The target is a bacterial NIPSNAP family protein.

Target sequence: MIYEMRTYDVKPGLLAAYLKLFNDVGMPERKPYNNLVGFWFTEFGPLNQVIHIWKWDSLDQRTLLRAELMQNPKWTNNFLPLAMPMLNKMTSVILNPAQFSPLQ

Starting nanobody, numbered sequentially along its chain: EVQLVESGGGLVQAGGSLRLSCAASGSDTIFALSRWYRQAPGKQRELVASIFLSGSTNYVDSVKGRFTISRDNAENTLYLQMNSLKPEDTAVYYCWDFEDDFIDRIYWGQGTQVTVSS

Co-folded model of the target and the binder:
């Protein structure tokens, strides 16, 4: 397994709205892939951040499934146009598990 | 703006060969997944071949051993080498590219006609 950690800076004042949008509109379309590891938001420190980790069998599988998601009109028409304006910055990191990691 | 332009289609006799090209103009974009689709008259569009950035490839059974998908990342051009062509390969061939970036984008070409005569 490989893991993807995404870190998004949400515009001040929009964190609750972003979480609700993801819960109500985004997650129903992501749920069939069954690959969310966790979805967190920050308490104090760097405010207005969400951090979420996804598991993938490979980079090729990730590419295939993300391409499928981009052919889903509920994702492209209902989620993305509302979500993207709420964000200031997005980063993504691909991670390999260390041998001692409980997640392999 | 990225535009995909197919070329290399045409009329060919059964048993012949064609090489289709798909050039991505207006961008230095690297595509994470590229595909060829085809649509024969009266049929639904079908996937023919795929190539991932890793170099992994997949083919529909009817073209295995006859068609080869490849990509030149320096020229940003996708290819389909079609050998041992059959009349049933007659179709409009479309290139398709997936840009795996922040926004994730899909691009389609306009299509190029391939006609295989007996």
């Amino acid at each position: 397994m490989i893991y993807e950690m995404r870190t998004y800076d949400v515009k001040p004042g929009l964190l609750a709205a972003y979480l609700k949008l993801f819960n109500d509109v985004g997650m129903p379309e992501r749920k069939p892939y069954n690959n969310l590891v966790g979805f967190w938001f920050t308490e104090f420190g760097p405010l207005n951040q969400v951090i979420h980790i996804w598991k993938w069998d490979s980079l090729d599988q990730r590419t295939l499934l993300r391409a499928e998601l981009m052919q889903n009109p509920k994702w492209t028409n209902n989620f993305l146009p509302l979500a993207m304006p709420m964000l200031n910055k997005m980063t993504s990191v691909i991670l390999n598990p260390a041998q001692f990691s409980p997640l392999q | 703006e990225v535009q995909l332009v197919e070329s290399g289609g045409g009329l060919v006799q059964a048993g012949g060969s064609l090489r289709l090209s798909c050039a991505a103009s207006g961008s230095d974009t690297i595509f994470a997944l590229s595909r060829w689709y085809r649509q024969a008259p009266g049929k639904q569009r079908e996937l023919v071949a795929s190539i991932f950035l890793s170099g992994s490839t997949n083919y529909v059974d009817s073209v295995k051993g006859r068609f080869t998908i490849s990509r030149d990342n320096a020229e940003n051009t996708l290819y389909l080498q079609m050998n041992s062509l059959k009349p049933e390969d007659t179709a409009v061939y479309y290139c398709w590219d997936f840009e795996d970036d922040f926004i994730d984008r899909i691009y389609w070409g306009q299509g190029t006609q391939v006609t295989v005569s007996s």

Every structure and effect on binding here is computed, not measured.

## Candidate 1

Before we order the nanobody with R35Y, F98I and I106M, tell me: does binding suffer? Yes, it is predicted to. In the starting design, our first reference, CDR3's F98 rests on the target's helical T63, R66 and A67, I106 meets target M70 and Q71, and CDR1's R35 grazes target L64. The candidate has no reliable pose, so lost aromatic packing is only a possible cause.

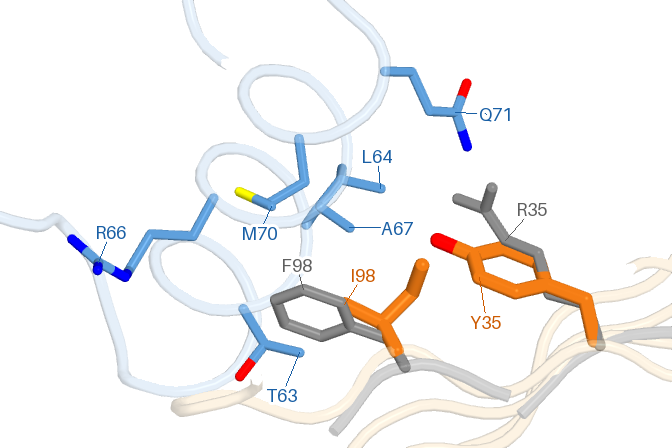
F98I and R35Y overlaid on the reference pose by target T63, R66 and A67, with old side chains gray, new ones orange and target residues blue. Here and below, any dashes link polar atoms that lie close in one sampled model; some don't hold up in repeat predictions, and the text doesn't count them.

## Candidate 2

Would S54D, F98Y and I106L help or hurt? Hurt, the prediction says. CDR2's S54 hydrogen-bonds to target D60, which an aspartate could repel. The other substitutions may disturb CDR3's packing on the helix, but no dependable pose emerges to show it.

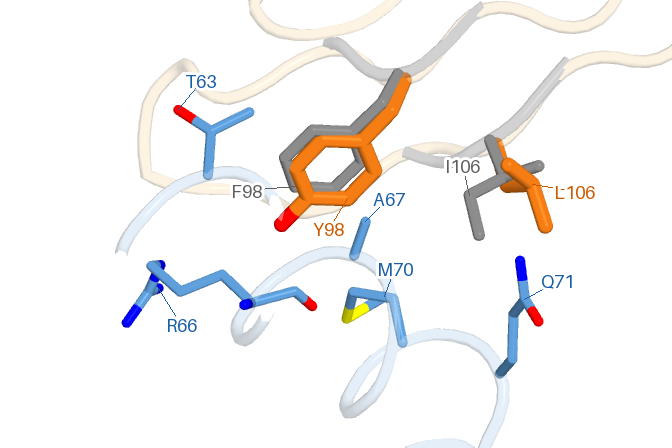
F98Y and I106L on the reference pose, near target T63, R66 and M70.

## Candidate 3

Would T29I and T57I compromise the nanobody's hold? Unlikely; the modelled hold tightens, and this becomes the reference. Neither position, in CDR1 and CDR2 respectively, steadily touches the target before or after, so contacts do not explain the gain.

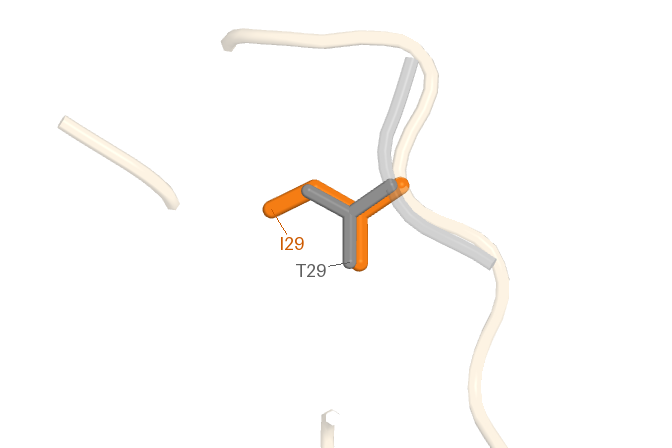
T29I, with no target residue close enough to draw.

## Candidate 4

Suppose F98L and I106H go on the order sheet: do they hurt? Yes, predicted binding falls sharply, leaving no trustworthy pose. Leucine, like isoleucine earlier, may fail to replace the broad ring of binder F98, while histidine brings polarity beside target M70.

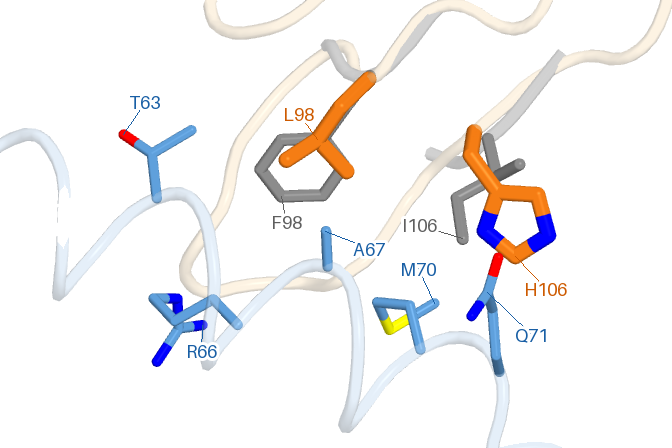
F98L and I106H on the reference pose, near target A67, M70 and Q71.

## Candidate 5

Do S54T, F98S and F102I help or hurt the interaction? They are predicted to hurt badly. The reference's F102 lies against M90 and T91 on a target strand. The new contacts are uncertain, but a small polar serine at binder position 98 plausibly forfeits much of the helix packing.

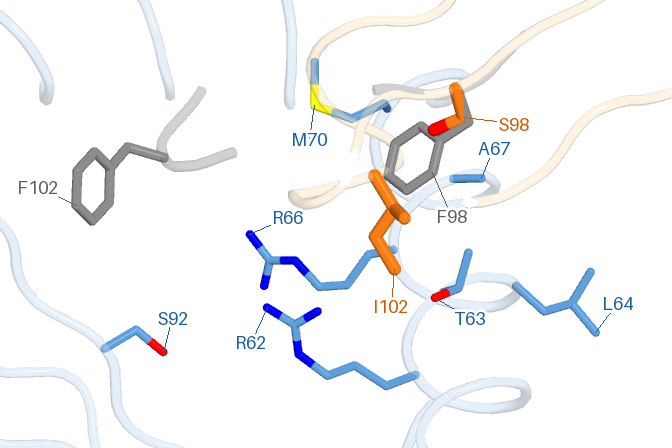
F102I and F98S on the reference pose, near target T63, R66 and S92.

## Candidate 6

Are R35I and D104T likely to loosen the hold? Yes, the computed loss is large. CDR3's D104 forms a salt bridge with target R66 and leans on M70. The candidate cannot be placed reliably, but neutral threonine cannot keep that charge pairing, and losing binder R35 may also matter.

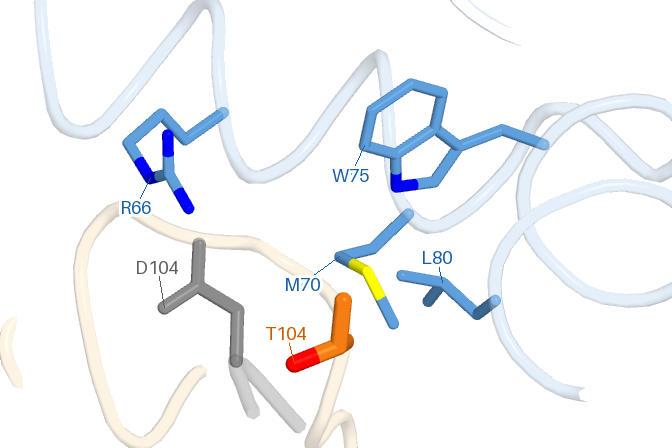
D104T on the reference pose, near target R66 and M70.

## Candidate 7

Before ordering A32S and L33W, should we expect harm? Yes, modelled binding suffers greatly. In CDR1, A32 brushes target T63, and L33 nestles against target T63 and L64. Tryptophan may be too bulky there, though no firm pose confirms it.

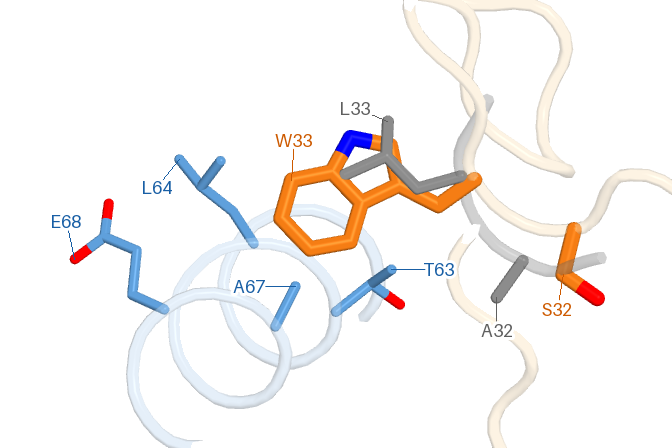
L33W and A32S on the reference pose, near target T63 and L64.

## Candidate 8

Would F52L, D101G and F102I help or hurt? Help, by a large predicted margin, and all three carry forward. Binder L52 keeps the packing on target D60, T63 and L64. Binder I102 retains target M90 and T91, reaches S92, and adds a backbone hydrogen bond to target R6. Elsewhere, binder F98 gains target M70, while binder S56 loses its hydrogen bond to D60.

Binder position 101 still makes no steady contact, but glycine may let CDR3 settle against the strands. F102I also appears in candidate 5, so its company evidently matters.

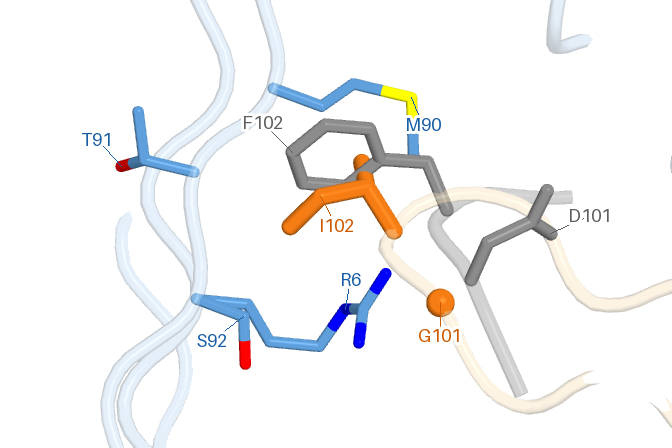
F102I and D101G beside target R6, M90, T91 and S92.

## Candidate 9

Would F98Y, D100N and D104S weaken the grip? Yes, severely, by prediction, and no clear pose remains. The reference's D100 and D104 form salt bridges with target R62 and R66, which neutral replacements cannot. Tyrosine also adds a hydroxyl to a closely packed ring; any of these could be responsible.

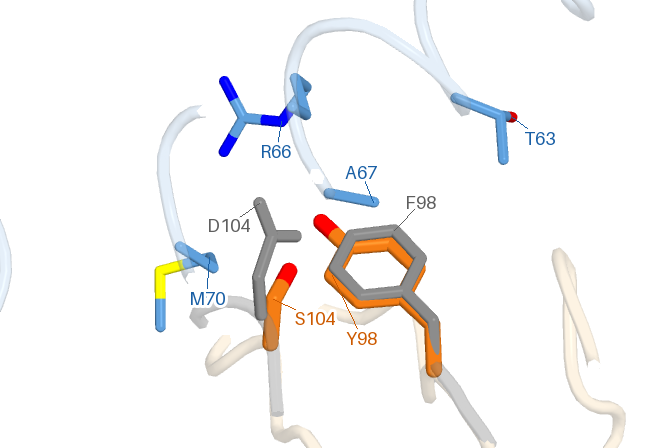
F98Y and D104S on the reference pose, near target R66 and M70.

## Candidate 10

If I order L53N, D100A and I106P, does binding suffer? No, it is actually predicted to improve, giving a new reference. Binder A100 gives up the salt bridge and only grazes target R62 and T63, but the backbone of binder G101 now hydrogen-bonds to R62, perhaps compensating.

Binder P106 keeps contact with target M70, and N53 has no steady partner. Binder I103 and D104 gain packing on target M90 and R66 respectively, while binder W96 loses target Q71. No single substitution can claim the credit.

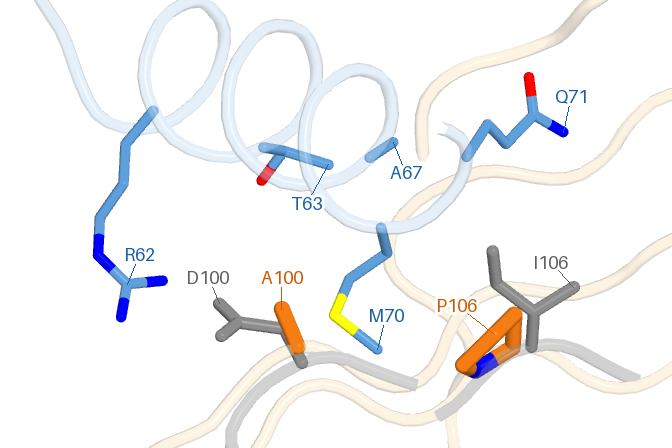
I106P and D100A beside target R62, T63 and M70.

## Candidate 11

Which way do L52K and S54N move the interaction? Toward much weaker predicted binding, with no settled pose. Lysine puts charge where binder L52 covers the hydrophobic target L64, and asparagine may not reproduce the short reach of binder S54 to target D60.

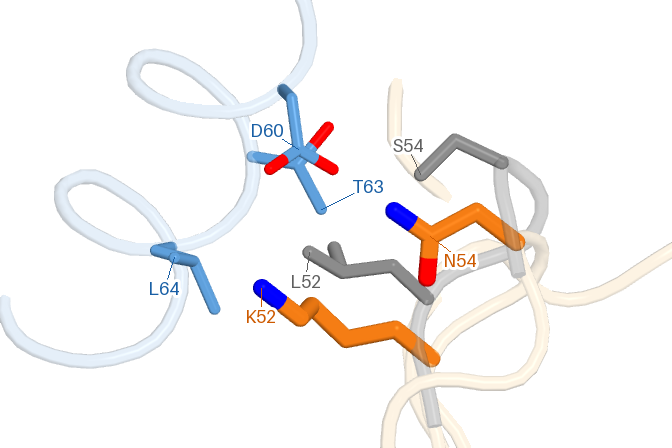
L52K and S54N beside target D60, T63 and L64.

## Candidate 12

Might R35S, L52I and G101Y compromise the hold? Yes, the expected damage is heavy. Without a credible pose we can only infer: tyrosine may strain the backbone that bonds to target R62, isoleucine branches differently against the helix, and serine probably falls short of target L64 and Q71.

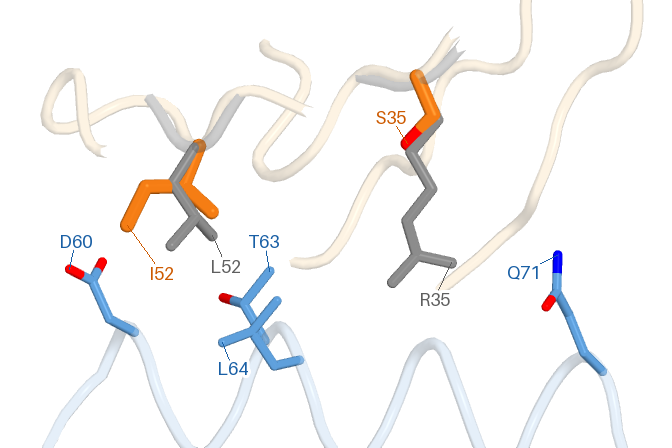
L52I and R35S on the reference pose, near target D60, L64 and Q71.

## Candidate 13

Before I102V and D104G are ordered, tell me: do they hurt? Yes, computed binding drops steeply, and the placement becomes uncertain. Valine offers less surface to target M90, T91 and S92, and glycine cannot form the salt bridge with target R66. Every candidate replacing binder D104 fares badly, though none changes it alone.

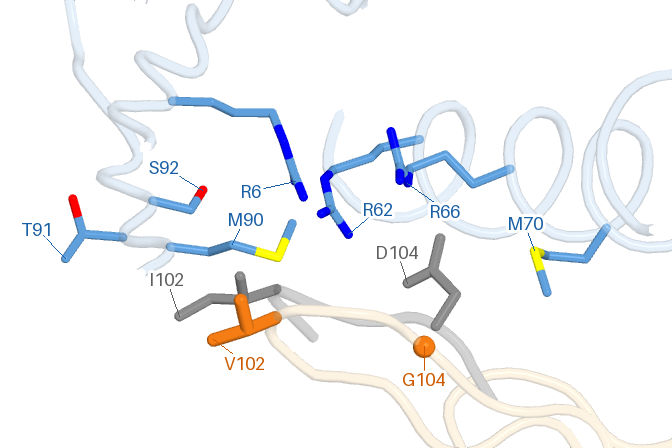
I102V and D104G on the reference pose, near target R6, R66 and M90.

## Candidate 14

Would L33Y and L52I help or hurt? Hurt, and greatly, in the prediction. Both of the reference's leucines press on target T63 and L64. No convincing pose results, but alongside candidates 7 and 12, this suggests the patch suits leucine's shape.

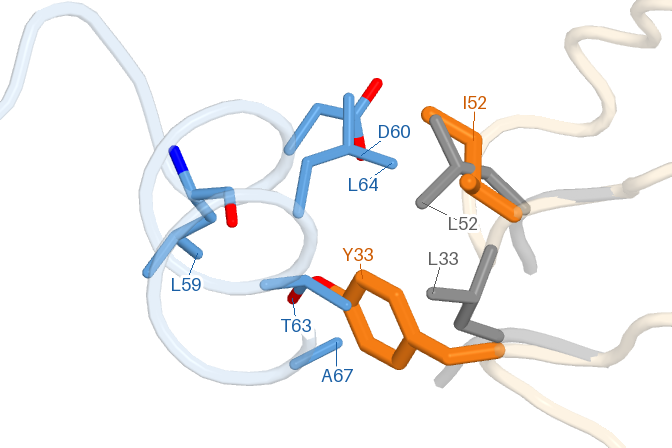
L52I and L33Y on the reference pose, near target D60, T63 and L64.

## Candidate 15

Do G101D, I102F and I103E put the hold at risk? Yes, the modelled hold is far weaker, its geometry unresolved. Binder I103 sits against target M84 and M90, a greasy surface that probably disfavors glutamate. Restoring the original residues at 101 and 102 may also upset the backbone bonds to target R62 and R6.

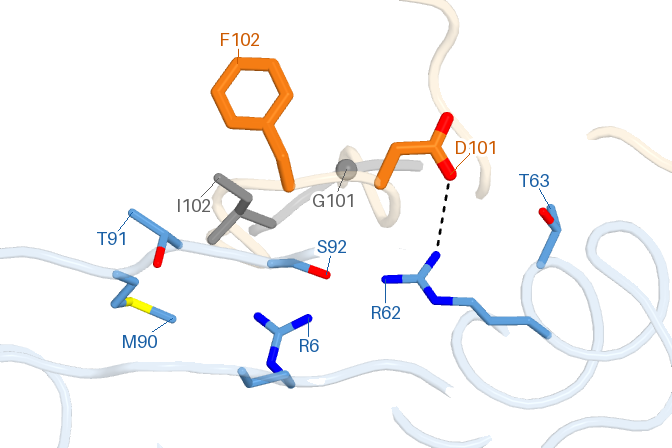
I102F and G101D beside target R6, R62 and M90.

## Candidate 16

Would ordering L52F, N53K and I102F cost us binding? Yes, a great deal is predicted to go, along with any reliable pose. Binder N53 has no steady contact to lose, whereas the phenylalanines partly undo candidate 8, suggesting that the smaller side chains fit helix and strand better.

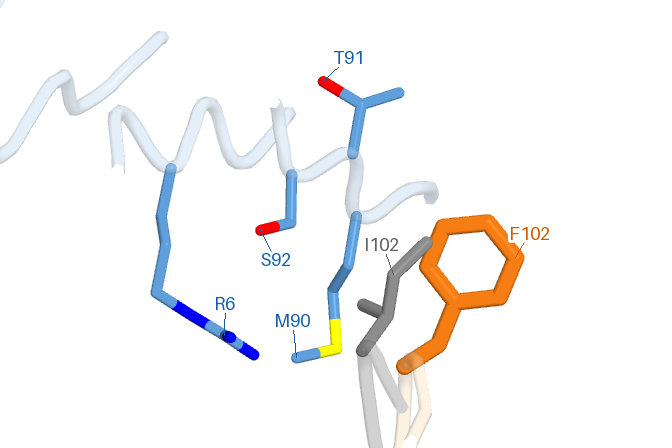
I102F beside target R6, M90, T91 and S92.

## What does this target want?

Candidate 10 is the best overall, carrying T29I, F52L, L53N, T57I, D100A, D101G, F102I and I106P. Its predicted binding is far better than the starting design's, with moderate confidence in the interface.

Final sequence: EVQLVESGGGLVQAGGSLRLSCAASGSDIIFALSRWYRQAPGKQRELVASILNSGSINYVDSVKGRFTISRDNAENTLYLQMNSLKPEDTAVYYCWDFEAGIIDRPYWGQGTQVTVSS

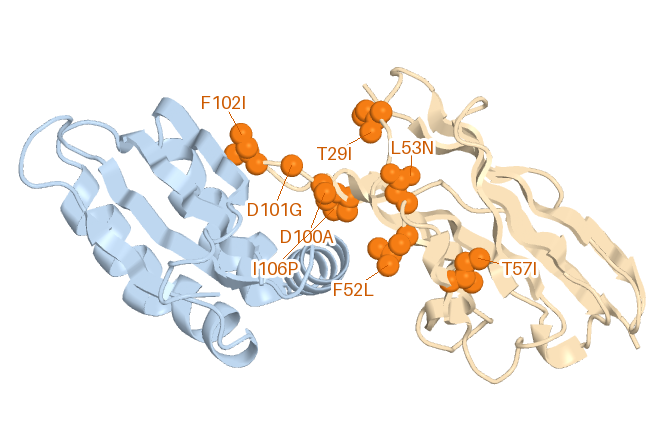
The final complex, with target pale blue, binder pale orange and side chains that differ from the start as orange spheres.

Along the target helix from D60 to Q71, the predictions favor fitted hydrophobic packing from the binder: leucines at 33 and 52, aromatic W96 and F98, and compact A32 and P106. Polar partners complete it, with binder S54 bonding to target D60, framework Y37 to target Q71, and acidic D104 to target R66.

Toward the target's strands, they favor glycine at binder 101 and isoleucines at 102 and 103, giving backbone bonds to target R62 and R6 and packing around M90. An acid at binder 100 appears dispensable.

Because substitutions come in groups, the cautions are inferences. The predictions disfavor replacing binder F98, S54 or D104, putting large rings at 33, 52 or 102, and adding charge at the packing positions 52 and 103.